Designing a minibinder for a bacterial pyridoxamine 5'-phosphate oxidase family protein

Target sequence: MDEELRKEIFNYFKQKNIIYLATSKEDKPAVRPVTLIYFEDEFFFATGGKDAKLDQIKANNNIEFCYSISHEKNSGYIRGFGIAAIIDDIATKQKIMDNIDFIKMFWTKADDPEYALLKIELKEIEYMKIGEMLAKRLEL

Starting binder: QKFDFDNPEEFAKFLKRLAKAIKKYGKDSEDGSEEDEEIAEELLDLAEEFDKDDDPDPNFYMDLVFNILADLDPETMKKVAKELN

In silico complex, binder last:
């Protein structure tokens, strides 16, 4: 594993983290923006307790996301591939709520049924560095 | 503080409160005040669209809120989260 490449990629995840998350159910793809939470070297996102993406992930836990990056006139991207799992553990949900400011904007109690937390187990990354023409693959 | 995604009347009120807080604390930011002002205006426009929607899907609008907030200045975010919580 190229540690310098991994460090370069993961530095993006420490910044603003809107990603475009792809899910699927019954051969129907769906995509939408979510806020990626990078916390203690793990990846999460939160959504409403009745959100359609919960049913999609229960049916098929395979996910991909795309994270756009740019500088001046040049662009690149990070594609992440892995699985998502719904987190039922209240202690984990509380820890995220205590440490992630935007969670507290939407929910006040970790056991609120409208507060759903998901963990992404990221297995592979495809990285198109800004201004380059060839993507690189990294297994995690 | 409690957000109920199934209550349409509370969702529009939440968007307006959020926009007001962003404008309040965005003025204190050295680098982000213009972008924060634009974000607040987008939230107000979204609240107006939500009020005109005869059958709003709260989950669709919540996804739009997450997208709009993606560019909010981190210092403004901290202050807003403290006020709303």
């Amino acid at each position: 594993m190229d540690e310098e490449l991994r460090k370069e990629i993961f530095n993006y995840f420490k910044q603003k983290n809107i990603i475009y998350l792809a899910t699927s159910k019954e051969d129907k793809p769906a995509v939408r923006p979510v806020t990626l939470i990078y916390f203690e070297d793990e990846f999460f996102f939160a959504t409403g307790g009745k959100d359609a993406k919960l049913d999609q992930i229960k049916a098929n836990n395979n996910i991909e996301f795309c994270y756009s990056i740019s500088h001046e006139k040049n662009s690149g991207y990070i594609r992440g591939f892995g699985i998502a799992a719904i987190i039922d553990d209240i202690a984990t949900k509380q820890k995220i709520m205590d440490n992630i400011d935007f969670i507290k904007m939407f929910w006040t109690k970790a056991d609120d049924p409208e507060y759903a937390l998901l963990k992404i187990e990221l297995k592979e990354i495809e990285y198109m560095k800004i201004g380059e023409m060839l993507a690189k693959r990294l297994e995690l | 503080q409690k957000f109920d995604f199934d209550n349409p009347e509370e969702f529009a009120k939440f968007l307006k409160r959020l926009a007001k807080a962003i404008k309040k604390y965005g003025k204190d930011s050295e680098d982000g005040s213009e972008e924060d002002e634009e974000i607040a205006e987008e939230l107000l426009d979204l609240a107006e669209e939500f009020d005109k929607d005869d059958d709003p899907d709260p989950n669709f609008y919540m996804d739009l809120v997450f997208n709009i907030l993606a560019d909010l200045d981190p210092e403004t975010m901290k202050k807003v989260a403290k006020e709303l919580n």

Every structure and binding outcome here comes from prediction, and none has been measured.

1. Problem: How does the starting binder fare with L18Y in helix 1 and N85Y at its C-terminus? Solution: The pair is predicted to be deleterious. Binder L18 originally rests on target M105, and N85 on target K104. The mutant cannot be placed reliably, so its contacts offer no explanation. The starting design remains the incumbent, the best so far.

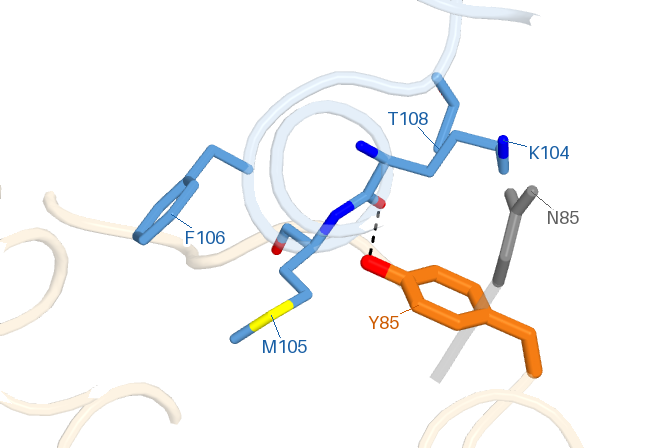
N85Y near target K104, M105, F106 and T108, with the old side chain gray, the new one orange and target residues blue. Here and below, any dashes link polar atoms that lie close in one sampled model; only those that persist from model to model count as bonds in the text.

2. Problem: What follows from the loop swap D6N together with F66Q in helix 3? Solution: Computed binding goes up. N6 trades a salt bridge with target K50 for a hydrogen bond to target E114. Q66 gives up the old ring's contact with target F102 but stays against F106 and hydrogen-bonds to target T35, including its backbone. Binder F3 leaves target F106. An amide may suit this meeting of greasy and polar surfaces, though either swap could supply the gain. Both carry forward.

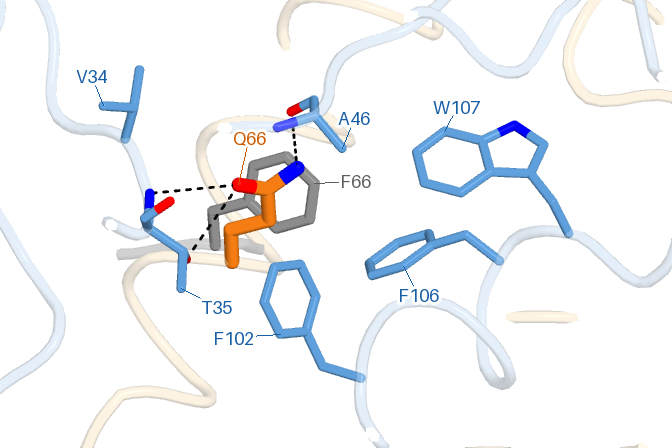
F66Q among target T35, A46, F102 and F106.

3. Problem: Does the incumbent gain or lose from F5T, L18I, A70H and A81R? Solution: This mutant is expected to be a weaker binder. Previously, F5 lay against target F106 and W107, L18 grazed M105, A70 met I18, and A81 met D101. No dependable complex emerges, leaving the cause unresolved, and the swaps are dropped.

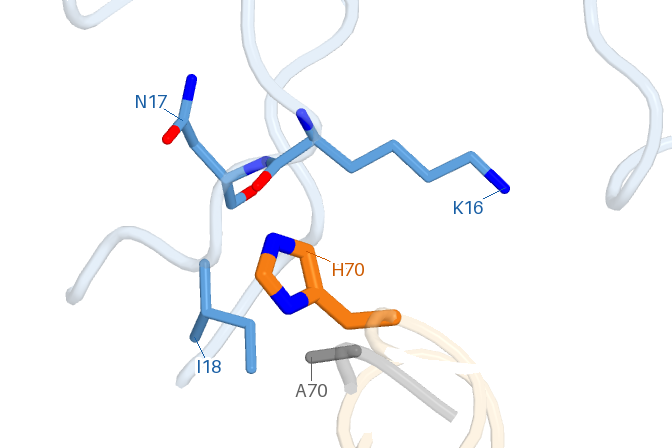
A70H beside target K16, N17 and I18.

4. Problem: What happens with N67I in helix 3 and M77A in helix 4? Solution: The modelled interface improves greatly. N67 touched target P33, whereas I67 covers I18 too, a natural match for a hydrophobic side chain. A77 only brushes target D101 and M105, where methionine packed against these and F102. Meanwhile, binder A81 and L84 settle onto target K104 and M105, and binder K2 pairs with target D112. The smaller residue may let helix 4 reseat. Both swaps join the incumbent.

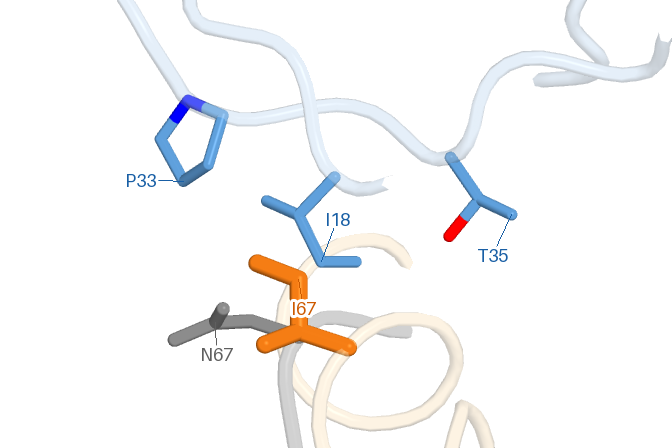
N67I with target I18, P33 and T35.

5. Problem: How do the loop swap L72T and the helix 4 swap L84E perform? Solution: Computed binding falls sharply. T72 actually sits closer to target M105 than leucine did, but E84 merely skims M105 and T108, losing leucine's packing. The binder's salt bridge to target D112 and hydrogen bonds to E114 and W107 also disappear. A carboxylate is plausibly a poor neighbor for methionine. Neither swap is kept.

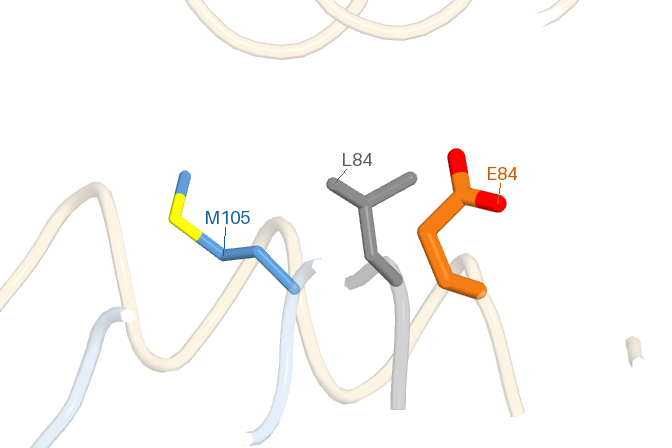
L84E beside target M105.

6. Problem: What is the effect of L69I in helix 3 with V80G in helix 4? Solution: The combination is predicted to be deleterious. I69 turns a glancing contact with target F102 into packing, but G80 loses valine's hold on target M105, and hydrogen bonds to target E114 and W107 lapse. Glycine offers no side chain and tends to loosen helices, which may contribute. The incumbent stands.

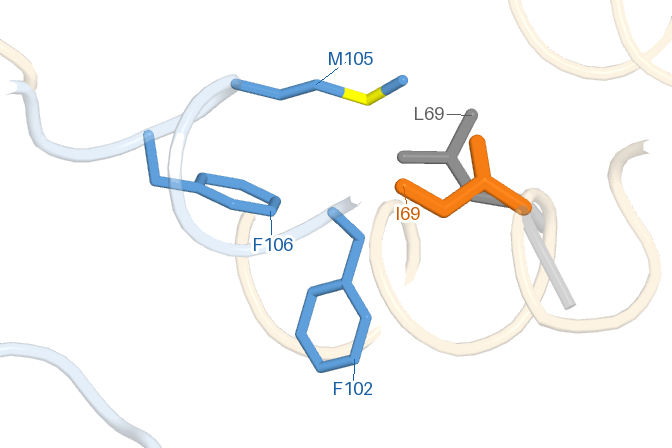
L69I near target F102, M105 and F106.

7. Problem: Where do N6Y in the loop and V65T in helix 3 take the design? Solution: A stronger binder is expected. Y6 exchanges the hydrogen bond to target E114 for one to the backbone of K50, and also lies against that lysine. T65 touches target F106 as valine did, while binder L18 now packs against target M105. Tyrosine's combination of ring and hydroxyl is a plausible, though unisolated, source of the gain. Both swaps are adopted.

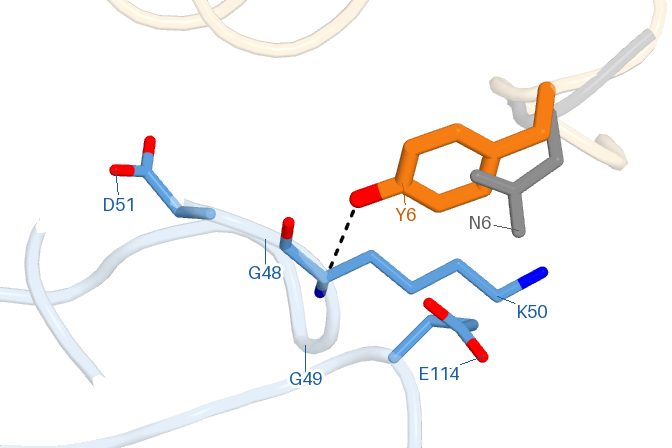
N6Y at target G48, G49, K50 and E114.

8. Problem: What comes of combining the loop swaps F5L and L72M with the helical swaps A70I and L84F? Solution: The modelled interface improves. A70 had no lasting partner, while I70 reaches target K16, N17 and I18. M72 firms up a faint contact with target M105. L5 stays on target F106, and F84 on M105. Although binder M62, L69 and A81 shed some contacts, L69 gains target F106 and Y6 bonds to the backbone of target G49. Fuller hydrophobic coverage probably helps, and this mutant becomes the incumbent.

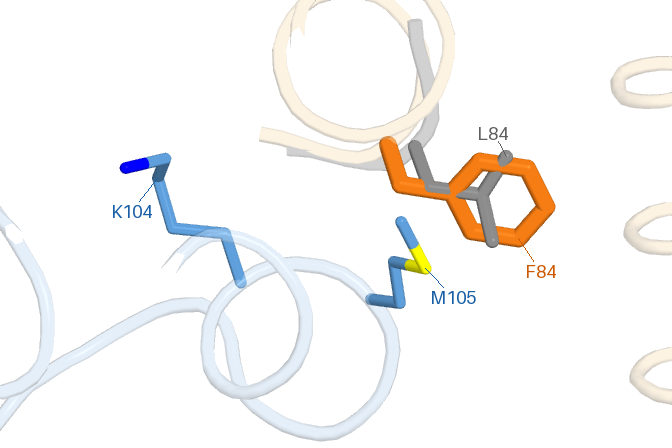
L84F beside target K104 and M105.

9. Problem: How does the binder respond to N59Q in helix 3 and N85W at the C-terminus? Solution: It is expected to be a much weaker binder. Q59 shifts its hydrogen bonding from the target's K50 backbone to T47 and G48. W85 replaces packing on target K104 with a bond to its backbone and spreads across M105, F106 and T108, while binder F84 loses M105. The tryptophan may displace its neighbor, but the contacts do not fully explain the drop. Both swaps are discarded.

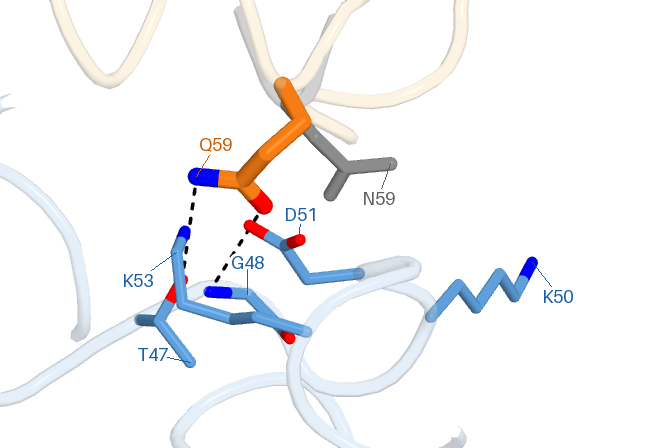
N59Q among target T47, G48, K50 and D51.

10. Problem: What do L69W in helix 3 and the loop swap D71E do? Solution: The modelled interface deteriorates badly. Position 69 moves from target F106 to D101, F102 and M105, and E71 loses aspartate's salt bridge with target K16. Binder M72 comes off target M105, and Y6 loses its bonds to the target backbone. Such distant losses suggest that the bulky ring shifts the binder. The incumbent is unchanged.

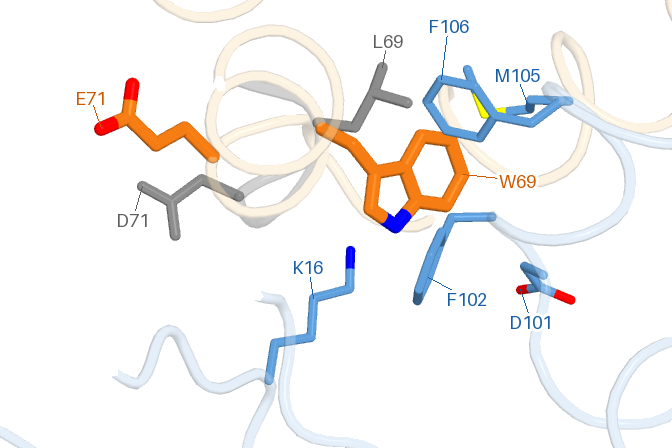
L69W and D71E with target K16, D101, F102, M105 and F106.

11. Problem: What if D71E is paired with A77K in helix 4? Solution: This pairing is predicted to be neutral. The salt bridge to target K16 vanishes again, while K77 keeps alanine's contact with target D101 and adds M105. Binder I70 and A81 pick up target T35 and M105. Unless these gains mask a cost, the bridge is dispensable, which points toward L69W in the previous mutant. The incumbent stays.

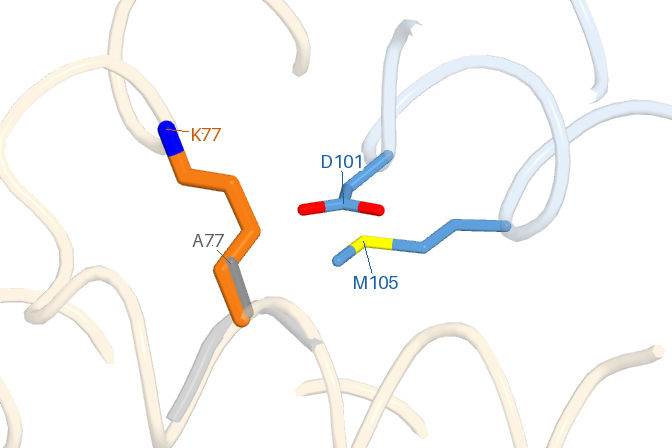
A77K beside target D101 and M105.

12. Problem: How does helix 1 take F14H and L18Y? Solution: Computed binding goes down steeply. F14 spanned target M105 and F106, but H14 keeps only M105, adding a bond to its backbone. Y18 touches M105 as leucine did. Binder F84 loses that methionine, and K2 loses target D112. More polar rings may fit this greasy patch poorly, and neither swap is retained.

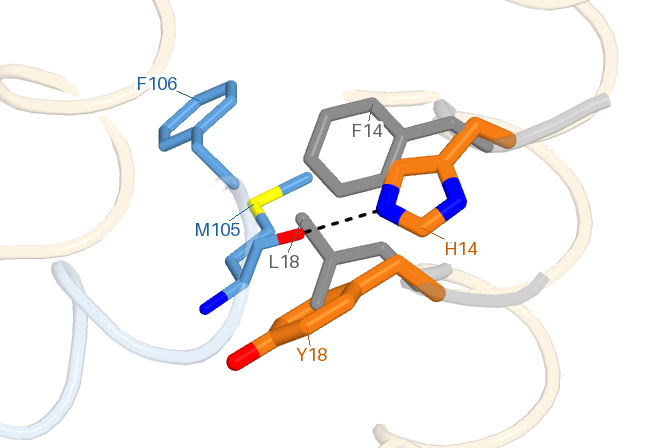
F14H and L18Y against target M105 and F106.

13. Problem: What results from L69I alongside the loop swap M72Q? Solution: The modelled interface deteriorates. I69 keeps target F106 and adds F102, yet Q72 hardly reaches target M105, which methionine packed against. Lost hydrophobic contact could explain this, although L69I also appeared in mutant 6 and may share the cost. The incumbent holds.

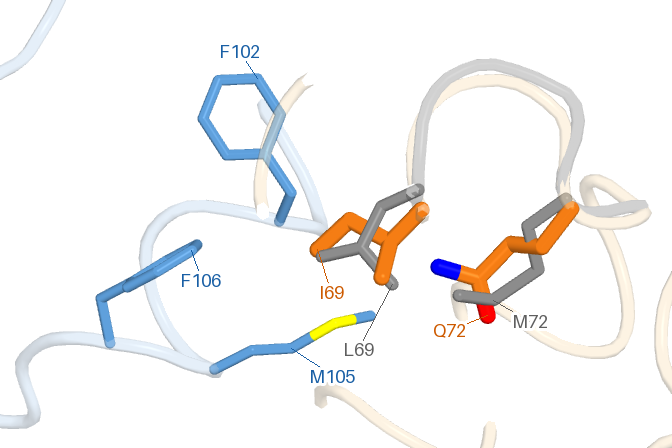
L69I and M72Q near target F102, M105 and F106.

14. Problem: What is the outcome of L5A in the loop with F84R in helix 4? Solution: These swaps are predicted to be strongly deleterious. A5 is too short to maintain leucine's contact with target F106. R84 still lies against target M105 and bonds to its backbone, but binder K2 and Y6 lose their salt bridge and backbone hydrogen bonds. L5 may therefore help anchor the N-terminal loop. Both swaps are set aside.

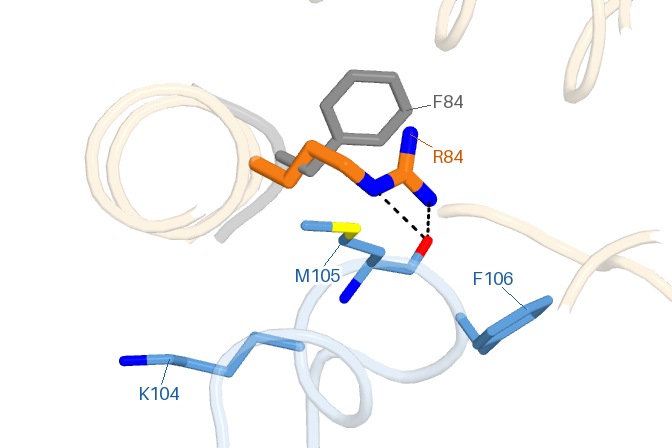
F84R with target K104, M105 and F106.

15. Problem: How do Y6H in the loop and I70L in helix 3 compare with the incumbent? Solution: Computed binding goes down. H6 stays against target K50 and E114 and bonds to the latter, but loses tyrosine's contact with G48 and its bonds to the G49 and K50 backbone. L70 gains a backbone hydrogen bond to target K16 while losing N17. Histidine's shorter reach may matter. Neither swap carries forward.

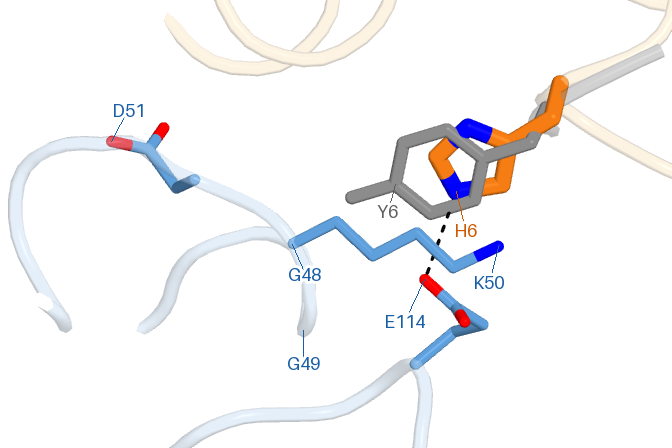
Y6H at target G48, G49, K50 and E114.

16. Problem: What happens with Y6I in the loop and V80R in helix 4? Solution: A far weaker binder is expected, with no trustworthy placement on the target. Isoleucine cannot reproduce tyrosine's side-chain bonding to the target G49 and K50 backbone, and arginine brings charge where valine met target M105. Either could be responsible, and both are dropped.

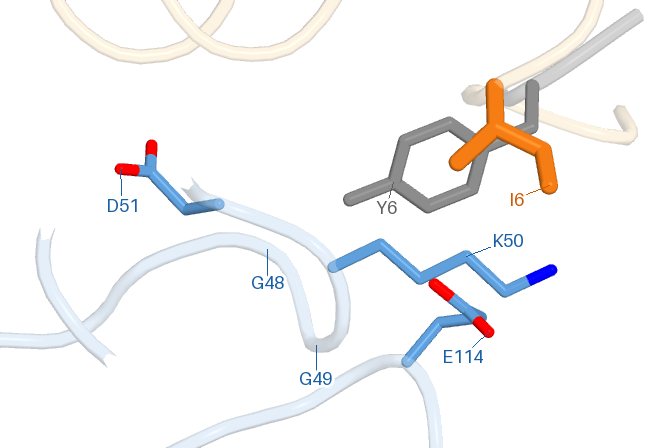
Y6I near target G48, G49, K50 and E114.

The best design overall is mutant 8, confidently modelled and predicted to bind far better than the start. It carries F5L, D6Y, V65T, F66Q, N67I, A70I, L72M, M77A and L84F.

Final binder: QKFDLYNPEEFAKFLKRLAKAIKKYGKDSEDGSEEDEEIAEELLDLAEEFDKDDDPDPNFYMDLTQIILIDMDPETAKKVAKEFN

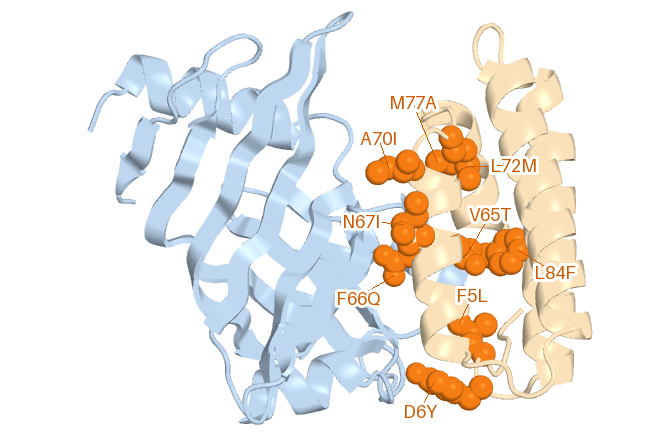
The final complex, with the target pale blue, the binder pale orange and side chains that differ from the start as orange spheres.

The predictions favor a largely hydrophobic cradle around target M105 and F106. Binder F14, L18, M72, V80 and F84 cover the methionine, while L5, F14, M62, T65, Q66 and L69 meet the phenylalanine. Isoleucines at binder 67 and 70 suit the neighboring patch around target I18.

Polar groups are favored where they reach target backbone: binder Y6 at G49 and K50, N59 at K50, and Q66 at A46 in the final model. Binder 77 accepts alanine and apparently lysine, and the salt bridge from D71 looks optional.

The predictions discourage charge at binder 80 or 84, more polar residues at 14, 18 or 72, tiny residues at 5 or 80, tryptophan at 69, large rings at 85, and replacing Y6. Because swaps always came in groups, these preferences for individual positions remain inferences.